# Substitutions in a minibinder against a thioesterase domain-containing protein

The target was a thioesterase domain-containing protein, or possibly one domain of it. Its site comprised an exposed strand edge, a neighbouring helix and the surrounding loops.

Target sequence: MAEPHAGVWLDDKTHQLSVRVYYEDTDFTGVVYYANYLKFLERGRTDALRCAGVSHAEILKLDPPLGFAVRKINLDYLKPARIDDALTIETRFVAAKGARLVIRQRVICAAEVLVTADVEAACIDIEGRPRRLPKTMLDQVQRYVTD

Starting 66-residue minibinder: GLRFSHEVERKDGNLIIRVYLEDDNGEKGSFVLNFLPKMLEAMGGKETLEQMVEIAKKMLKALFLS

Folding the sequences together gives this model.
């Protein structure tokens, strides 16, 4: 069963997730508060992984339990999003090896790039130590990696 | 324990805030916020630089611990 409101992987290995800006995302003037872009970007990464076959809930059930933590993120804030804007969160996997996942993301509105993100995530255990994803899951993510 | 450090740079009208998180074994995370002029203009100067740095540290801590 396809999940409602899930994003989609395109043929060029770009994942897209639609997000509408609501008042809760903005300050008094209707401009999206810059810290809230992290929430949009995280939804994009999580949905991209789930659509590729790697859900956070499932890897938490592994032995040992696994999760992803962001180790590095570089954000370029180019232009603001505003109340009622319809955003597309683009996610591309750049590299996936061992415990490491390198991701590039963009926040787009009306064909304009508003924010870009370079993200390095690590698959970790409950003690915070880097752990390899199971081979089958790494292979699933690898299908979407572009160079 | 965990230690934060930060750097602030102004370049070509951009404001760049870099925040680092380290433990006794070295850097554990980093977070770079690069605000271009159109974004800074829209933000309207509502937060001081010190406030923005502290928010960036909280954001990095939350990301590292998730």
């Amino acid at each position: 069963m396809a999940e409602p409101h899930a994003g989609v992987w395109l043929d060029d290995k770009t994942h897209q997730l639609s997000v509408r800006v609501y008042y809760e995302d903005t300050d008094f003037t209707g401009v999206v508060y810059y810290a809230n872009y992290l929430k949009f970007l995280e939804r994009g990464r999580t949905d991209a992984l789930r659509c590729a076959g790697v859900s956070h809930a499932e890897i938490l059930k592994l032995d040992p339990p696994l999760g992803f933590a962001v180790r590095k993120i570089n954000l370029d804030y180019l232009k603001p999003a505003r109340i009622d804007d319809a955003l597309t969160i683009e996610t591309r996997f750049v590299a996936a090896k061992g415990a490491r996942l390198v991701i590039r993301q963009r926040v787009i509105c009306a064909a304009e790039v508003l924010v870009t993100a370079d993200v390095e995530a690590a698959c970790i255990d409950i003690e915070g130590r880097p752990r390899r994803l199971p081979k089958t899951m790494l292979d699933q993510v690898q299908r979407y990696v572009t160079d | 324990g965990l230690r934060f450090s930060h750097e602030v740079e102004r370049k070509d009208g951009n404001l760049i805030i870099r925040v680092y998180l380290e433990d006794d074994n070295g850097e554990k995370g980093s977070f770079v916020l690069n605000f271009l002029p159109k974004m800074l203009e829209a933000m309207g100067g509502k937060e001081t630089l010190e406030q923005m740095v502290e928010i960036a540290k909280k954001m990095l801590k939350a990301l590292f611990l998730s």

All structures and binding outcomes described here were computed rather than measured. Initially, the binder's third strand paired with the target backbone from R71 to Y77. Its first helix lay near target P80, and its second covered target Y34, A35 and L38. Each candidate was built on and compared with the template, the best design up to that point.

## 1. K28W+N34I+K46R

Carrying K28W+N34I+K46R, the binder was predicted to bind far worse than the template. On the third strand, I34 kept the backbone pairing but lost asparagine's hydrogen bond to target D76, while W28 turned a marginal contact with target R71 into a backbone hydrogen bond. Loop residue R46 preserved the salt bridge to target D27, and binder E47 lost its hydrogen bond to target Y34. The decline could not be assigned to any one substitution.

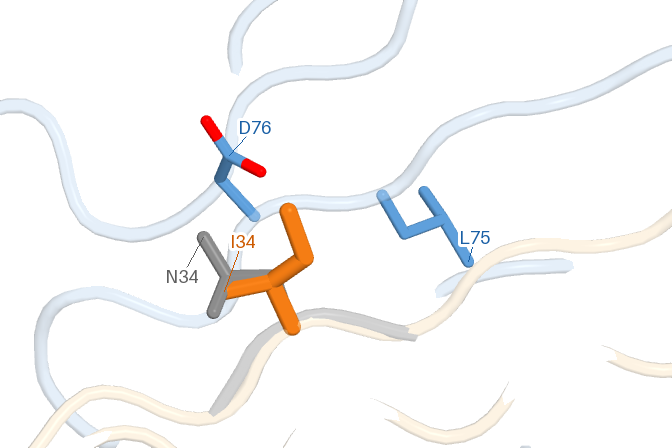
N34I beside target L75 and D76, with the old side chain gray, the new one orange and target residues blue. In every panel, a dashed line is a polar contact in that particular model; a bond that most other predictions lack is treated as absent in the text.

## 2. F35W

The substitution F35W improved predicted binding. Both rings packed from the third strand against target Y34 and Y77, and the larger indole may have fitted this template better. Elsewhere, binder E27 gained a salt bridge to target R71 and contact with P130, and binder L63 gained a backbone hydrogen bond with target V70. This candidate became the template.

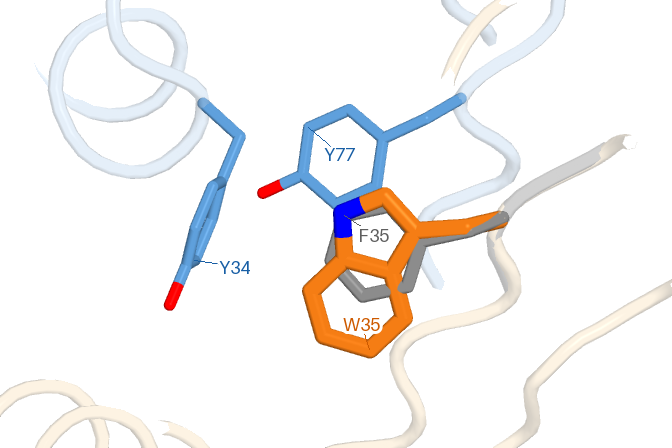
F35W with target Y34 and Y77.

## 3. F31I+W35F+L36S

If tested, F31I+W35F+L36S was expected to come out ahead of the template. Loop residue S36 retained leucine's contacts and added hydrogen bonds to the backbone of target Y77 and L78, plausibly securing the end of the paired strand. On that strand, I31 kept contact with target I73 but gave up L38 and L75, and the restored F35 still met target Y34 and Y77. Individual contributions were unresolved, and all three substitutions were carried forward.

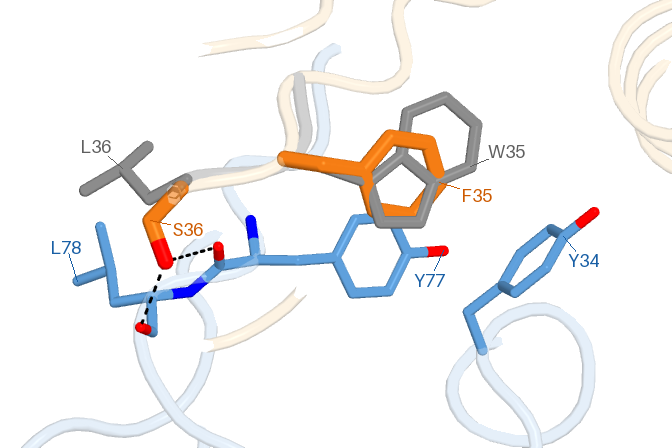
L36S and W35F with target Y34, Y77 and L78.

## 4. K38E

With K38E, modelled binding resembled that of the template. In the first helix, lysine had placed a positive charge near target K79, whereas glutamate rested against K79 and P80. Removing the apparent repulsion brought no clear benefit, perhaps because solvent already screened it.

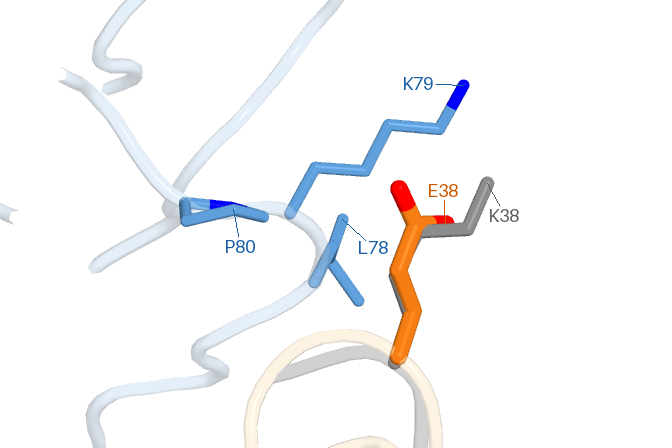
K38E near target L78, K79 and P80.

## 5. S30E+F35M+S36N

Introducing S30E+F35M+S36N left computed binding about the same. E30 added a salt bridge with target K72 to the existing strand pairing, and M35 met the same target tyrosines as phenylalanine. N36 kept serine's side-chain hydrogen bond to the backbone of target L78, but not that to Y77. The effects may have been small or mutually offsetting.

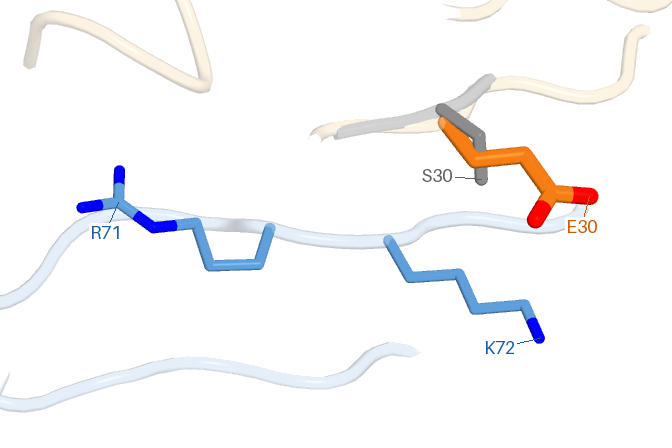
S30E beside target R71 and K72.

## 6. I55W

I55W was expected to finish level with the template. From the second helix, isoleucine had touched target Y34, and tryptophan also reached A35 and L38. Binder M59, however, lost contact with target Y34 and A35, suggesting that the bulky ring merely redistributed the packing.

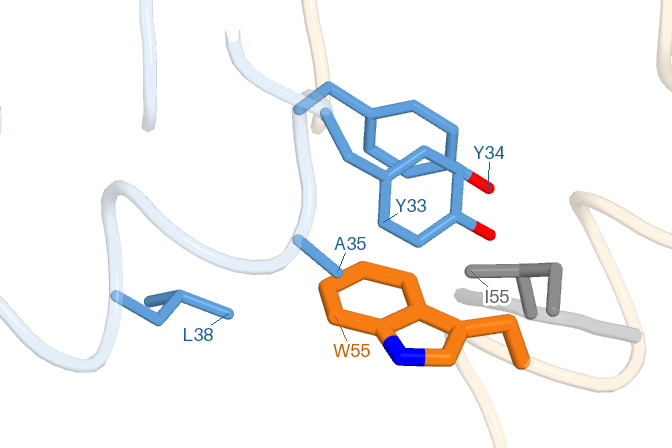
I55W with target Y33, Y34, A35 and L38.

## 7. N34L

Bearing N34L, the binder was predicted to bind like the template. Leucine preserved the strand pairing with target L75 and Y77 and the packing against D76, but could not hydrogen-bond to that aspartate. The side-chain bond therefore appeared dispensable.

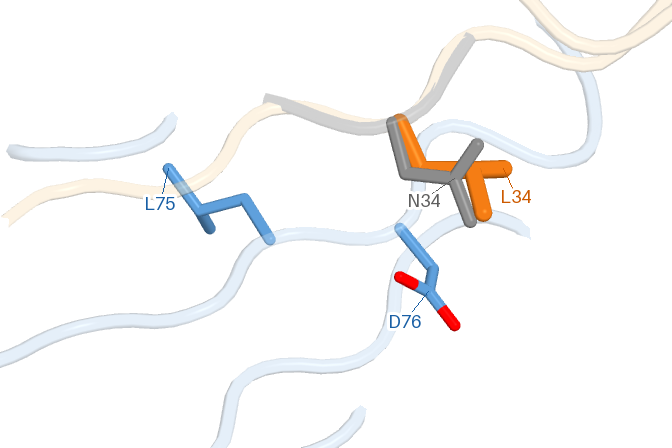
N34L beside target L75 and D76.

## 8. N34Q+L63Y+S66A

The combination N34Q+L63Y+S66A produced no clear change in modelled binding. In the second helix, Y63 exchanged contact with target I73 for E42 and hydrogen-bonded to the backbone of target L38. Terminal A66 touched target A69, where serine had lacked a steady partner, and strand residue Q34 lost the hydrogen bond to target D76. The added contacts yielded no net advantage.

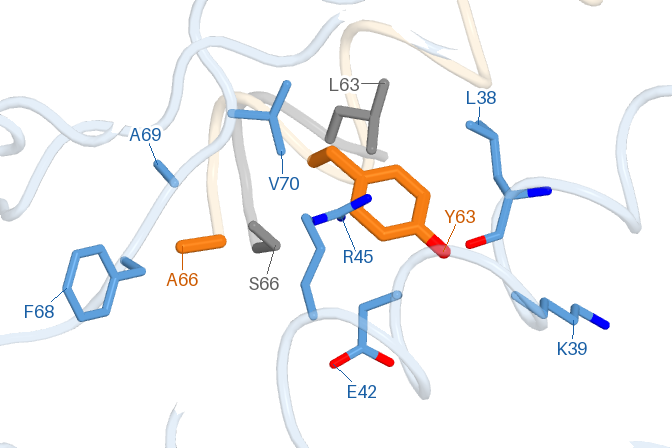
L63Y and S66A with nearby target residues, including L38, E42, A69 and V70.

## 9. I55R

In a test, I55R was expected to outperform the template. Arginine extended this second-helix position's packing from target Y34 to Y33 and A35, and hydrogen-bonded to Y33. Unlike tryptophan, it left the contacts of binder M59 intact. A flexible chain with a polar tip probably suited these tyrosines, although gains elsewhere, including a backbone hydrogen bond from binder F64 to target R71, may have contributed. R55 entered the template.

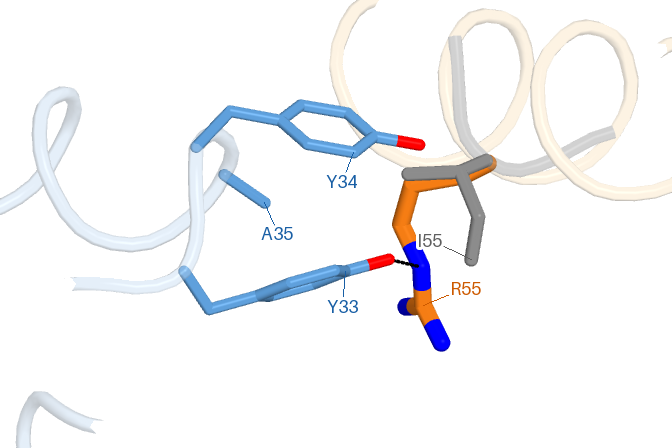
I55R with target Y33, Y34 and A35.

## 10. E47F

The binder carrying E47F matched the template in predicted binding. This loop glutamate had hydrogen-bonded to target Y33 and Y34 while lying against them. Phenylalanine retained only the packing, so either aromatic contact compensated or the bonds contributed little.

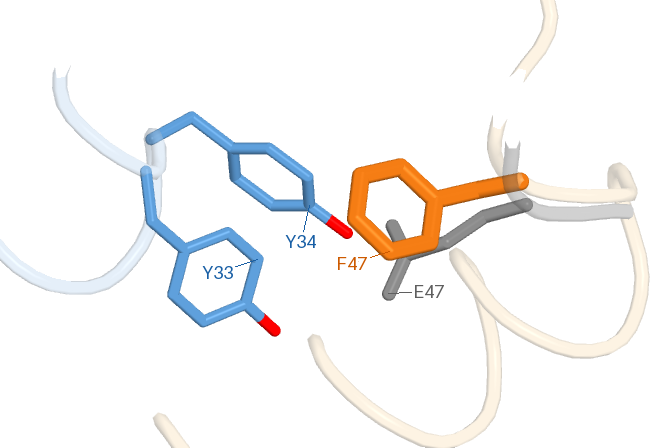
E47F beside target Y33 and Y34.

## 11. E27I

After the substitution E27I, computed binding was essentially unchanged. The side chain, on the third strand, shifted its contact from target P130 to R71, apparently trading one peripheral interaction for another.

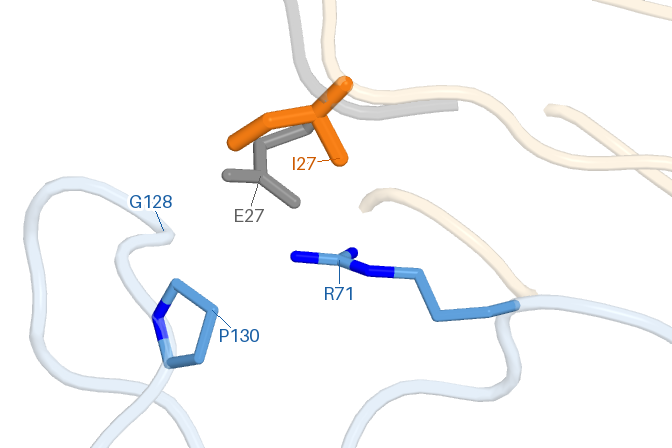
E27I near target R71, G128 and P130.

## 12. M39L

M39L was expected to test on a par with the template. In the first helix, leucine maintained methionine's contacts with target Y77 and P80 and added K79. A similarly sized hydrophobic residue seemed to serve equally well.

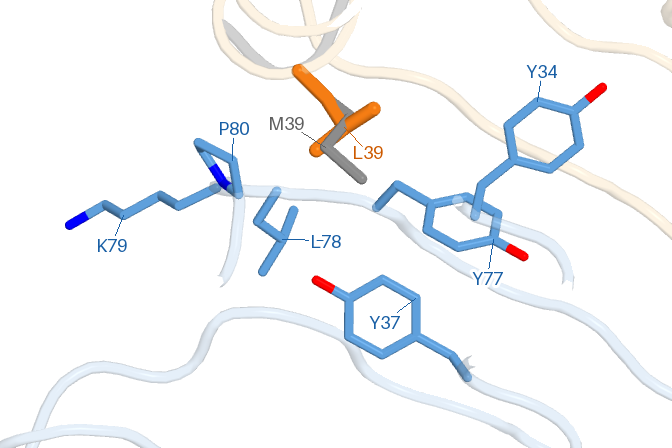
M39L with surrounding target residues, including Y77, K79 and P80.

## 13. A42I

With A42I, the binder was modelled as binding much like the template. The larger first-helix side chain met target V31 instead of P80, while binder M52 lost contact with target Y34. The extra bulk appeared to relocate packing without improving it.

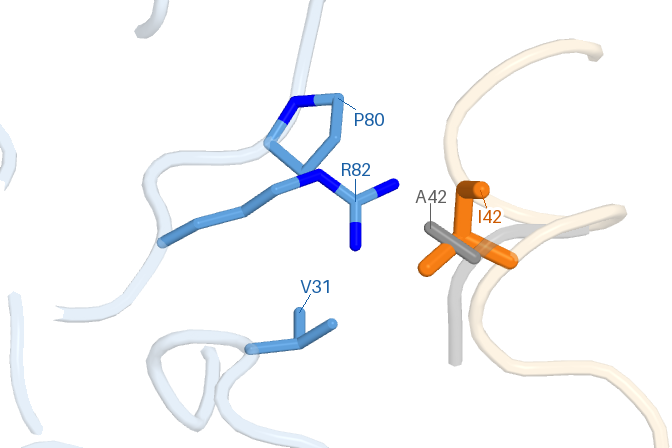
A42I near target V31, P80 and R82.

## 14. L33Q+M39F+R55M

Introducing L33Q+M39F+R55M weakened predicted binding. Strand residue Q33 hydrogen-bonded to target Y77 but lost leucine's packing against Y34 and L75. In the helices, M55 lacked arginine's hydrogen bond to target Y33, whereas F39 covered more of the target than methionine had. Placing an amide in a hydrophobic cluster, removing the arginine, or both could have been costly, but this candidate did not separate the substitutions.

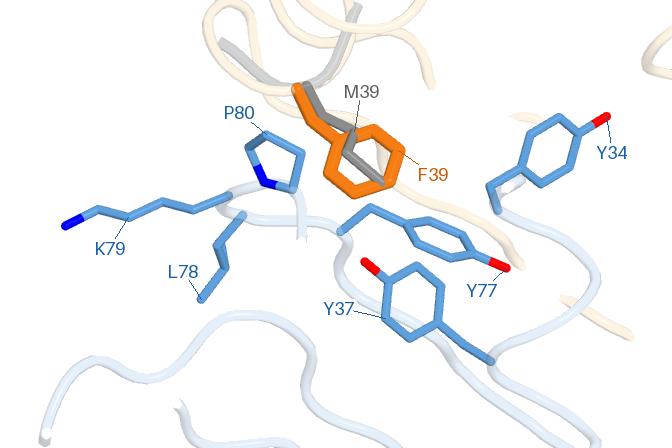
M39F with target Y34, Y37 and Y77 through P80.

## 15. M39F

Tested alone, M39F was expected to come out level with the template. Phenylalanine reached beyond target Y77 and P80 to Y34, Y37, L78 and K79, yet the broader contact brought no evident gain. Its neutrality pointed to L33Q, R55M or both as the likely source of the preceding decline.

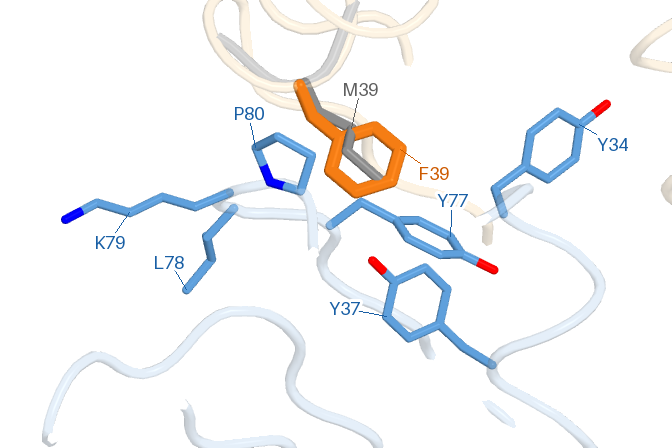
M39F among target Y34, Y37, Y77, L78, K79 and P80.

## 16. K28Y+S36W+K46F

Carrying K28Y+S36W+K46F, the binder was predicted to bind about as well as the template. Strand residue Y28, like lysine, only grazed target R71. In the loops, W36 replaced serine's side-chain hydrogen bonds with packing against target Y77, and F46 touched target T29 instead of F28. The new packing may have offset the lost bonds.

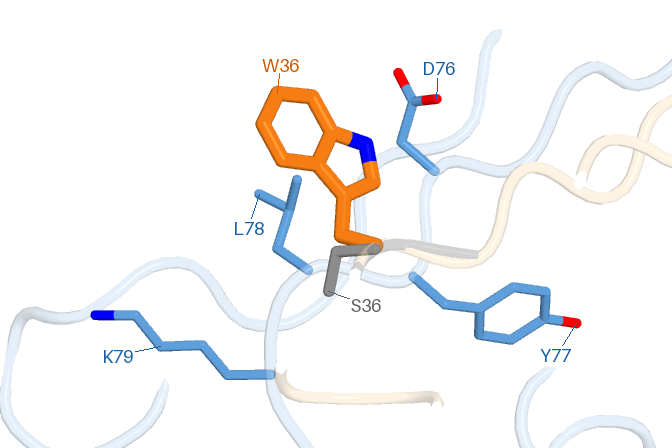
S36W beside target D76, Y77, L78 and K79.

## Final design and target preferences

The best design was candidate 9, which differed from the start by F31I+L36S+I55R and was predicted to bind far better, with a confidently modelled interface.

Final sequence: GLRFSHEVERKDGNLIIRVYLEDDNGEKGSIVLNFSPKMLEAMGGKETLEQMVERAKKMLKALFLS

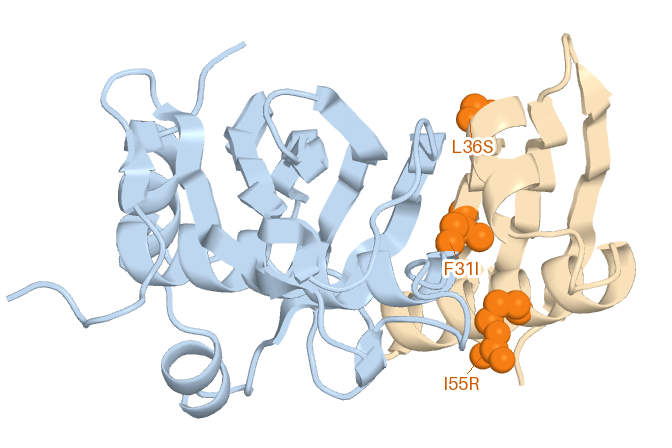
The final complex, with the target pale blue, the binder pale orange and side chains differing from the start as orange spheres.

The predictions favored a binder whose positions 30, 32, 34 and 36 paired with the target backbone from R71 to Y77, an arrangement that tolerated varied side chains. Beside it, hydrophobic binder residues 31, 33, 35 and 39 covered target I73, L75, Y34, Y77 and P80, while binder M59 and L63 covered target L38. The preferred design combined isoleucine at 31 and a small hydrogen-bonding serine at 36 with an arginine at 55 that reached target Y33.

The computed results argued against K28W+N34I+K46R, and against making binder position 33 polar while removing R55. Extra bulk at binder positions 39, 42 and 55, or charge matching near target K72 and K79, offered no predicted advantage in the candidates examined.